Engineer: The target is a SnoaL-like domain-containing protein from Mycobacteriaceae: MPVIDVDQLDDVANRLFGAIERGDRAAVAALWSEDVRVWHSGDPRDNDRARALRVIDWFIDATAQRHYEILERQFFDGGFVQQHIVHATGRDGAQIDLRVCIVIKVGADGLITRVDEYFDPEDIAPLLDQVGT

The starting binder is a nanobody: QVQLVESGGGVVQPGRSLRLSCAASGFTIDNYLMGWYRQAPGKQRELVASITGVQPFTYYADSVKGRFTISRDNSKNTMYLQMNSLKPEDTAVYYCAKSESPSGSGSTLVWGQGTQVTVSS

In silico complex, binder last:
């Protein structure tokens, strides 16, 4: 059975969150399978690859700085669970500290196939206060 | 061509409700940050509520939180503002707006023509 090992899963995790910290959308996209399904708290449905990448684009566009403080990362066959705080500064200077539990599944080819991200949607609100003008 | 057309304004007594609509054309509303703004006589235009395009995260100004609800119907390409428990200080021209960027940060807004809401006895 082709099973991705822990070192490979750890590398996927480091590459994903590092890419988001840098605002590297192409690197994020390269980590996701064509069939990836992504769900975030507050969303009534799963997102396909195109919609999920637009969420990433939104987050990068909304923020000037992003930093992942990893609290815990635990591996299971074919994936990992990570608890972290996303520290981000909005482009108008608003600060968010978003506490997250994320579950990520990875296929044998090393590409992410499923993301479930759990957080309190109200914690995003400071980024929404910088609309236009 | 991008257009935003507001409707649903009117004159109501305090404590009553109104529902504003913003019909959009020339773009798909779930791709952009959309907002409701208002401008009272002699005051600057202020953000009342906003809704993100991809995920339906919402923001409300403190003065309307708990009383107003922003929503959208993507099948009608229309955004709404349900305004409950209206107060005289809610009297203003209400505008819907579309950002030119996904987050609205640092971007130009495209405005509708506005709809008058008057709350008086």
């Amino acid at each position: 059975m082709p099973v991705i090992d822990v070192d490979q899963l750890d590398d996927v995790a480091n590459r994903l969150f590092g890419a988001i910290e840098r605002g590297d959308r192409a690197a994020v996209a390269a980590l996701w399978s064509e069939d990836v399904r992504v769900w975030h708290s507050g969303d009534p449905r799963d997102n396909d690859r195109a919609r999920a990448l637009r969420v990433i684009d939104w987050f990068i566009d909304a923020t000037a700085q992003r930093h992942y403080e990893i609290l815990e990362r635990q591996f299971f066959d074919g994936g990992f669970v990570q608890q972290h705080i996303v520290h981000a500064t909005g482009r108008d200077g608003a600060q968010i500290d978003l506490r997250v539990c994320i579950v990520i599944k990875v296929g044998a080819d090393g590409l992410i196939t499923r993301v479930d991200e759990y957080f309190d949607p109200e914690d995003i609100a400071p980024l929404l206060d910088q609309v236009g003008t | 061509q991008v257009q935003l057309v507001e409707s649903g304004g009117g004159v109501v007594q305090p404590g009553r409700s109104l529902r504003l609509s913003c019909a959009a054309s020339g773009f798909t509303i779930d791709n952009y940050l959309m907002g409701w703004y208002r401008q009272a006589p002699g005051k600057q235009r202020e953000l009342v509520a906003s809704i993100t395009g991809v995920q339906p995260f919402t923001y409300y100004a403190d003065s309307v939180k708990g009383r107003f609800t922003i929503s959208r119907d993507n099948s009608k390409n229309t955004m709404y503002l349900q305004m409950n428990s209206l107060k005289p200080e809610d009297t203003a021209v209400y505008y819907c707006a579309k950002s030119e960027s996904p987050s609205g940060s640092g971007s130009t807004l495209v405005w509708g023509q506005g709809t008058q809401v008057t709350v008086s006895s």

How does it sit on the target?

Analyst: Nothing here is measured in a lab; structures and outcomes alike are computed predictions. Numbering runs sequentially along each chain, without an antibody scheme.

In the binder's CDR2, Thr52 lies against target Trp58 and Leu128, Phe57 against target Phe119, Pro121, Ile124 and Leu128, and Tyr59 against target Leu128 and Asp129. In CDR1, Asp30 forms a salt bridge with target Arg51, Asn31 hydrogen-bonds to target Arg54, and Leu33 touches target Val131. In CDR3, Ser103 hydrogen-bonds to target Asp61.

Engineer: What happens to binding with Ser103→Thr?

Analyst: It is predicted to weaken. Serine bonds to target Asp61 through both backbone and side chain. Threonine keeps the hydroxyl and adds a methyl, which may crowd the site, but the variant has no reliable pose to check that against.

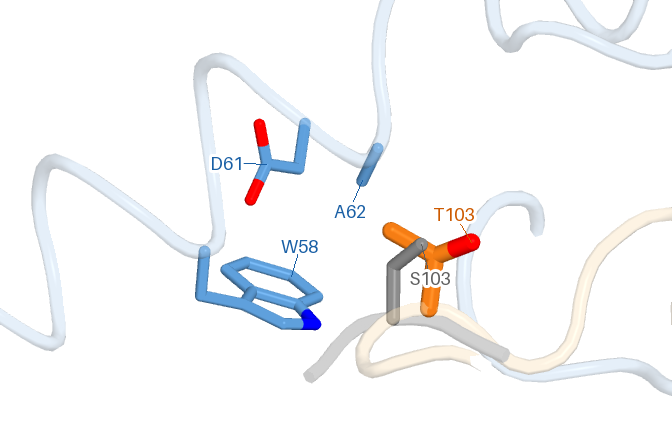
Ser103→Thr, with the old side chain gray, the new one orange, and target Trp58, Asp61 and Ala62 blue. In every panel, a dashed line is a polar contact in that particular model; the text goes by what most predictions agree on, which may be fewer bonds.

Engineer: Relative to the start, is Thr52→Phe tighter or looser?

Analyst: Looser, by prediction. Threonine fits against target Trp58 and Leu128, where a phenyl ring may be too large. The variant cannot be placed with confidence, so its contacts are unknown.

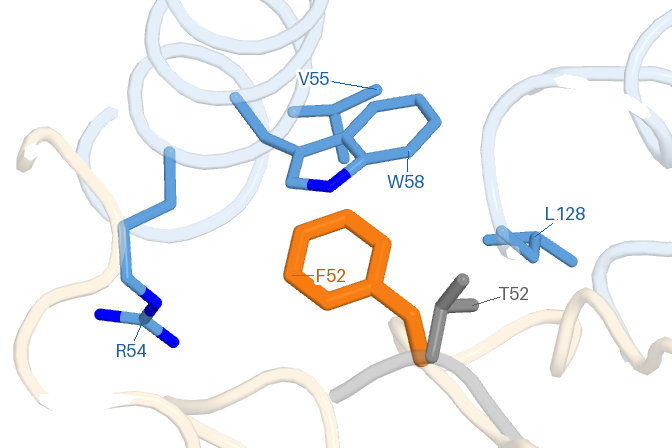
Thr52→Phe beside target Arg54, Val55, Trp58 and Leu128.

Engineer: After Ser101→Arg, does binding go down?

Analyst: No, predicted binding goes up. This CDR3 serine only grazes target Asp61, whereas the long, positive arginine forms a salt bridge with it. That seems to outweigh the like charge of target Arg91 nearby. This variant becomes the working design, on which further edits are made.

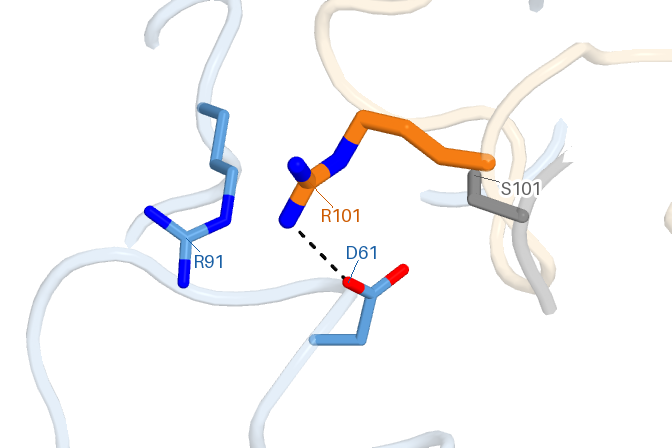
Ser101→Arg with target Asp61 and Arg91.

Engineer: Does Ser103→Tyr weaken binding?

Analyst: Yes, sharply in the prediction. Serine sits against target Trp58, Asp61 and Ala62, hydrogen-bonded to the aspartate. Tyrosine yields no trustworthy pose, but as with threonine, lack of room is a plausible cause.

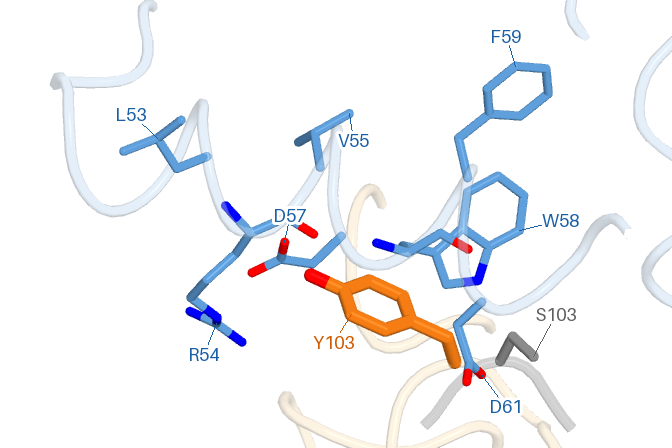
Ser103→Tyr laid onto the working design's pose, near target Asp57, Trp58 and Asp61.

Engineer: How does Gln55→Ala change affinity?

Analyst: It is expected to raise it. The CDR2 glutamine touches target His40 and Val55, while alanine meets target Trp58 instead. A small nonpolar group may suit that aromatic neighbor, though binder Lys65 also gains a salt bridge with target Glu122. The edit is kept.

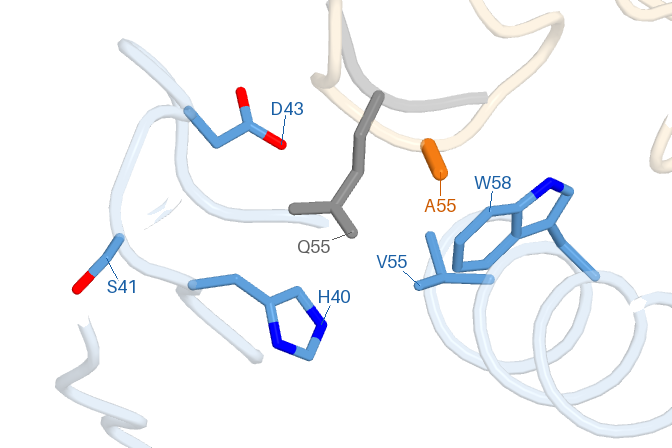
Gln55→Ala among target His40, Val55 and Trp58.

Engineer: What happens if we go with Val54→Trp/Pro56→Thr/Tyr59→Leu?

Analyst: Modelled binding gets weaker. Tryptophan reaches target Trp58 but loses valine's backbone hydrogen bond to target Arg51. Threonine hardly meets target Gly42 and Asp43, where proline rested, while leucine keeps tyrosine's partners. Binder Thr52 also loses its packing, suggesting that CDR2 sits less well, though no single edit can be blamed.

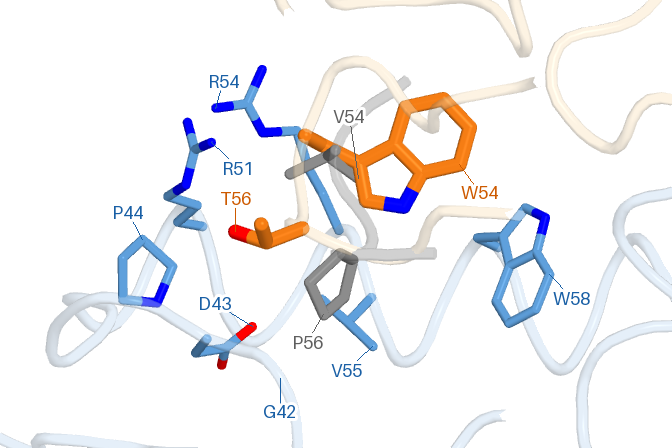
Val54→Trp/Pro56→Thr with target Gly42, Asp43, Arg51 and Trp58.

Engineer: Is Phe57→Trp/Ser105→Gly/Gly106→Leu tighter or looser than the working design?

Analyst: Tighter, as computed. Tryptophan keeps phenylalanine's contacts with target Trp58, Phe119 and Ile124, adds target His40 and Val55, and hydrogen-bonds to the backbone of target Ser41. In CDR3, Gly105 gives up serine's hydrogen bonds, while Leu106 settles against target Arg91 and Asp92. The larger ring with its NH donor plausibly helps, but its effect is not isolated. All three edits carry forward.

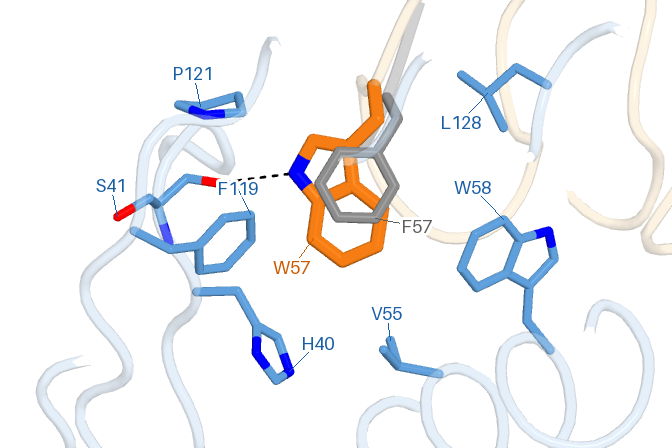
Phe57→Trp among target His40, Ser41, Val55, Trp58 and Phe119.

Engineer: Does binding drop after Leu106→Gly/Ser107→Asp?

Analyst: No, it rises in the prediction. Leucine's packing goes, but the restored Gly106 bonds backbone to backbone with target Thr133, as binder Gly105 now does with target Val131. Flexible glycines may let CDR3 lie along the target's tail. Serine at 107 scarcely touched the target and aspartate makes no lasting contact, so its role is unclear. Both edits join the working design.

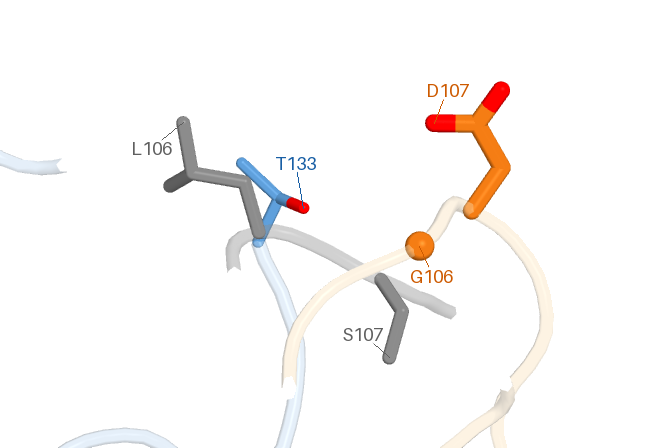
Leu106→Gly/Ser107→Asp near target Thr133, with the old binder laid onto the new pose.

Engineer: Does Tyr59→Trp/Gly104→Glu weaken binding?

Analyst: Yes, the predicted loss is large. Tryptophan keeps target Leu128 and Asp129 but loses target Ala125. Glutamate finds no stable partner where glycine brushed target Val131. It may restrict CDR3's shape, but either edit could be responsible.

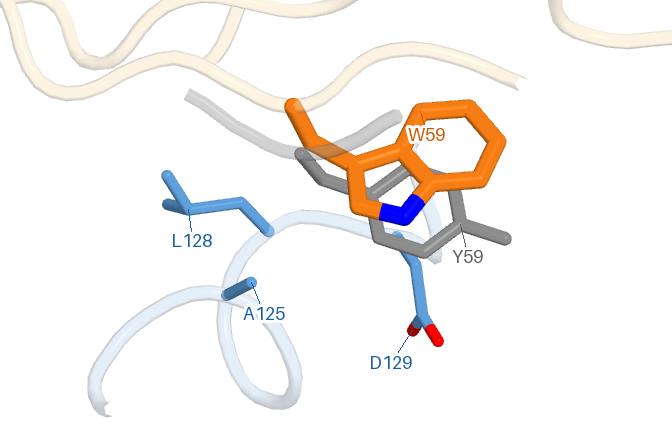
Tyr59→Trp beside target Ala125, Leu128 and Asp129.

Engineer: How does Gly106→Asn change affinity?

Analyst: It lowers predicted affinity. Asparagine only skims the target's tail, and the backbone bonds to target Thr133 and Val131 disappear, although one forms to target Gln130. Leucine here also lacked those bonds, so the arrangement may need glycine's backbone freedom.

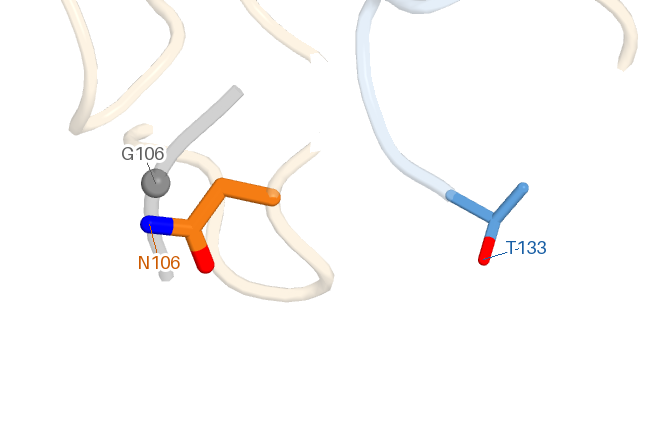
Gly106→Asn beside target Thr133.

Engineer: What happens to binding with Gly35→Leu?

Analyst: It is computed to weaken. This CDR1 glycine lies at the edge of contact with target Val131. Leucine touches target Gln130 and new hydrogen bonds form nearby, but binder Leu33, Tyr37 and Ser99 all lose target Val131. The side chain seems to displace the valine.

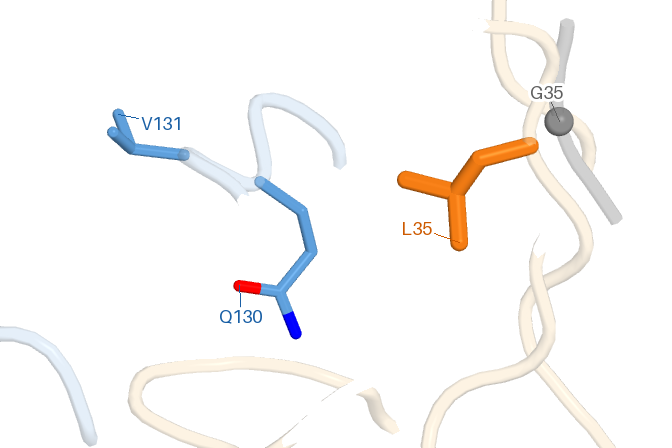
Gly35→Leu with target Gln130 and Val131.

Engineer: And is Gly35→Ile tighter or looser than the working design?

Analyst: Looser, by prediction. Isoleucine does contact target Val131, but that valine loses its packing with binder Tyr37 and Ser99 and its backbone bond to binder Gly105. Glycine's value is probably the space it leaves.

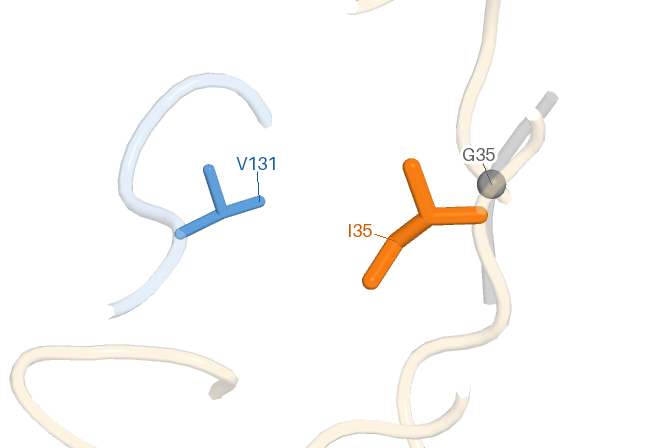
Gly35→Ile beside target Val131.

Engineer: After Asp30→Glu/Ser99→Trp/Ser103→His, does binding go down?

Analyst: Yes, predicted binding falls steeply. Glutamate preserves the salt bridge to target Arg51, but tryptophan loses serine's contact with target Val131. Histidine trades the hydrogen bond to target Asp61 for a backbone bond to target Trp58, and binder Arg101 loses its salt bridge. Bulk at the two serine sites is a likely cause, though the edits are not separated.

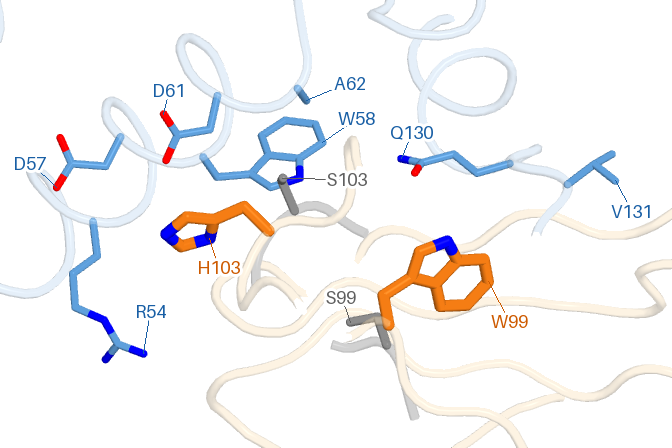
Ser103→His/Ser99→Trp with target Trp58, Asp61, Gln130 and Val131.

Engineer: Does Val54→Tyr/Lys98→Val/Gly104→Trp weaken binding?

Analyst: Yes, greatly, as modelled. Tyrosine keeps valine's partners, and binder position 98 loses only a faint touch on target Val131. Tryptophan gains packing and a hydrogen bond at target Gln130, while binder Ser99 and Ser103 lose target Val131 and Ala62, respectively. CDR3 may be distorted, but the contacts do not fully explain so large a drop.

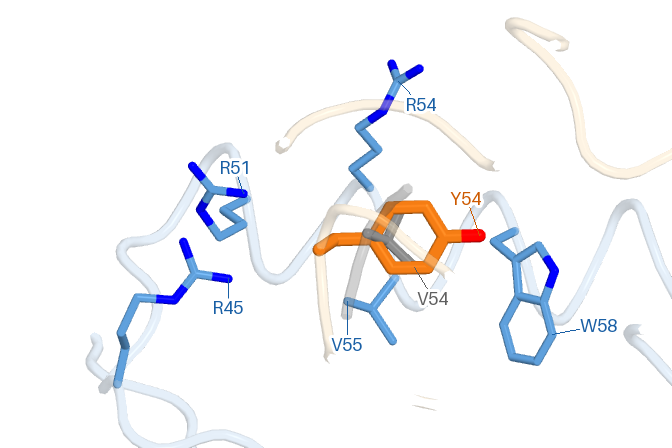
Val54→Tyr near target Arg51, Arg54, Val55 and Trp58.

Engineer: How does Asn31→Thr/Leu33→Phe/Ser103→Thr change affinity?

Analyst: It is expected to lower it a great deal. Binder position 31 loses its hydrogen bond to target Arg54, and position 33 switches from target Val131 to Leu128. That valine also parts from binder Tyr37, Ser99 and Gly105. Binder Thr103 still bonds to target Asp61, though that edit was unfavorable alone. The cost may be shared.

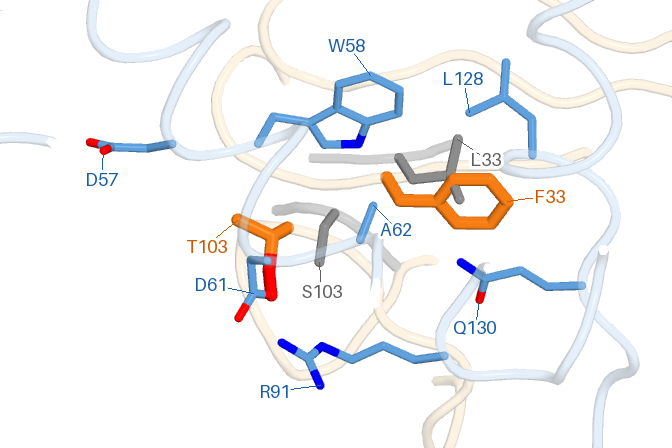
Ser103→Thr/Leu33→Phe with target Trp58, Asp61 and Leu128.

Engineer: What happens if we go with Leu33→His/Tyr59→Val?

Analyst: Predicted binding gets much weaker. Histidine, like phenylalanine, meets target Leu128 instead of Val131, so a ring may fit poorly here. The shorter valine keeps target Leu128 but loses tyrosine's reach to target Ala125 and Asp129. Either change could matter.

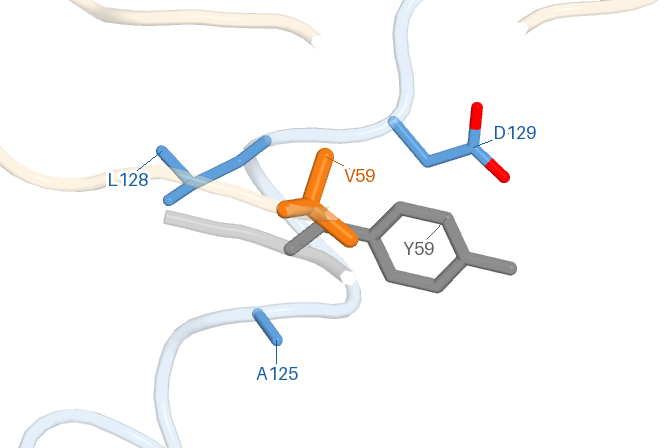
Tyr59→Val beside target Ala125, Leu128 and Asp129.

Engineer: Relative to the working design, is Gly53→Asp tighter or looser?

Analyst: Far looser in the prediction. Aspartate keeps glycine's backbone hydrogen bond to target Arg51 and adds a salt bridge with target Arg54, so the contacts do not explain it. Perhaps this part of CDR2 needs a backbone shape that glycine adopts more easily.

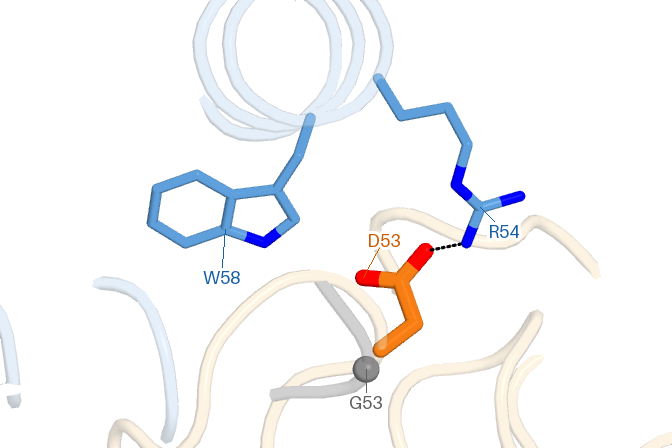
Gly53→Asp with target Arg54 and Trp58.

Engineer: Does binding fall after Val54→Asp/Trp57→His/Lys98→Ile?

Analyst: Yes, computed binding falls a long way. Valine and tryptophan both covered target Val55 and Trp58, while lysine had little contact. A charge and a smaller, more polar ring would presumably suit that patch poorly, but no dependable pose emerges to show it.

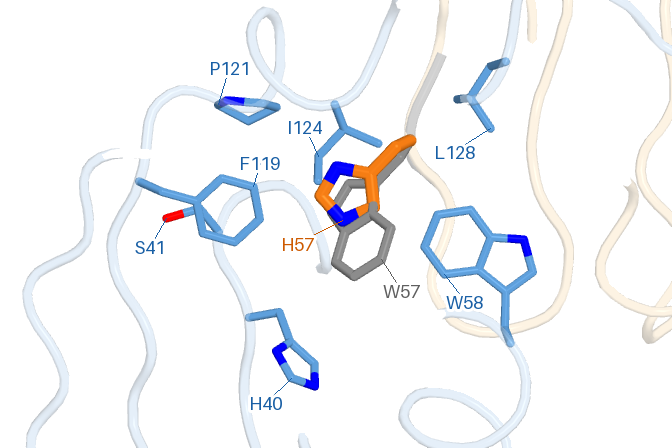
Trp57→His laid onto the working design's pose, among target His40, Ser41, Trp58, Phe119 and Ile124.

Engineer: Which design ranks best overall?

Analyst: The one carrying Gln55→Ala/Phe57→Trp/Ser101→Arg/Ser105→Gly/Ser107→Asp, with position 106 back at glycine. It is predicted to bind far better than the start, with moderate confidence in its interface. Its sequence is: QVQLVESGGGVVQPGRSLRLSCAASGFTIDNYLMGWYRQAPGKQRELVASITGVAPWTYYADSVKGRFTISRDNSKNTMYLQMNSLKPEDTAVYYCAKSERPSGGGDTLVWGQGTQVTVSS

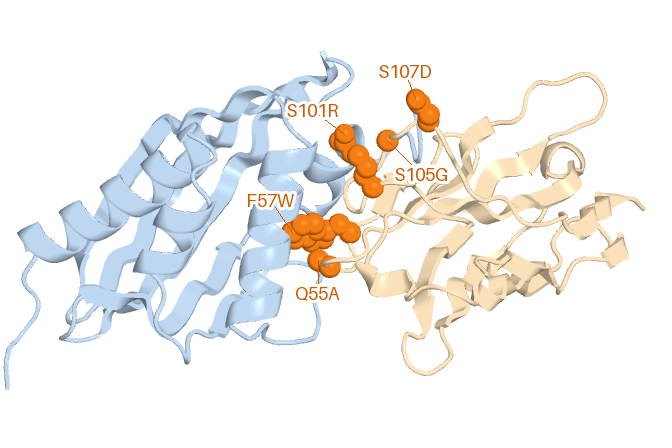
The whole final complex, with the target pale blue, the binder pale orange, and side chains that differ from the start as orange spheres.

Engineer: What does this target want from a binder?

Analyst: The predictions favor a CDR2 that covers the hydrophobic surface around target Val55, Trp58, Phe119 and Leu128. That means large aromatics at binder Trp57 and Tyr59, beside compact Thr52, Gly53, Val54, Ala55 and Pro56. They favor polar partners for the target's charges: binder Arg101 and a small Ser103 for target Asp61, and binder Asp30 and Asn31 for target Arg51 and Arg54. They also favor room for target Val131 among binder Leu33, Gly35, Tyr37 and Ser99, with glycines at binder positions 104 to 106 following the target's tail. Several of these preferences rest on combined edits and are less certain.

The clearest things to avoid are larger side chains at binder positions 52 and 103, and replacing the glycines at 35, 53 and 106, even where the replacement gains a contact.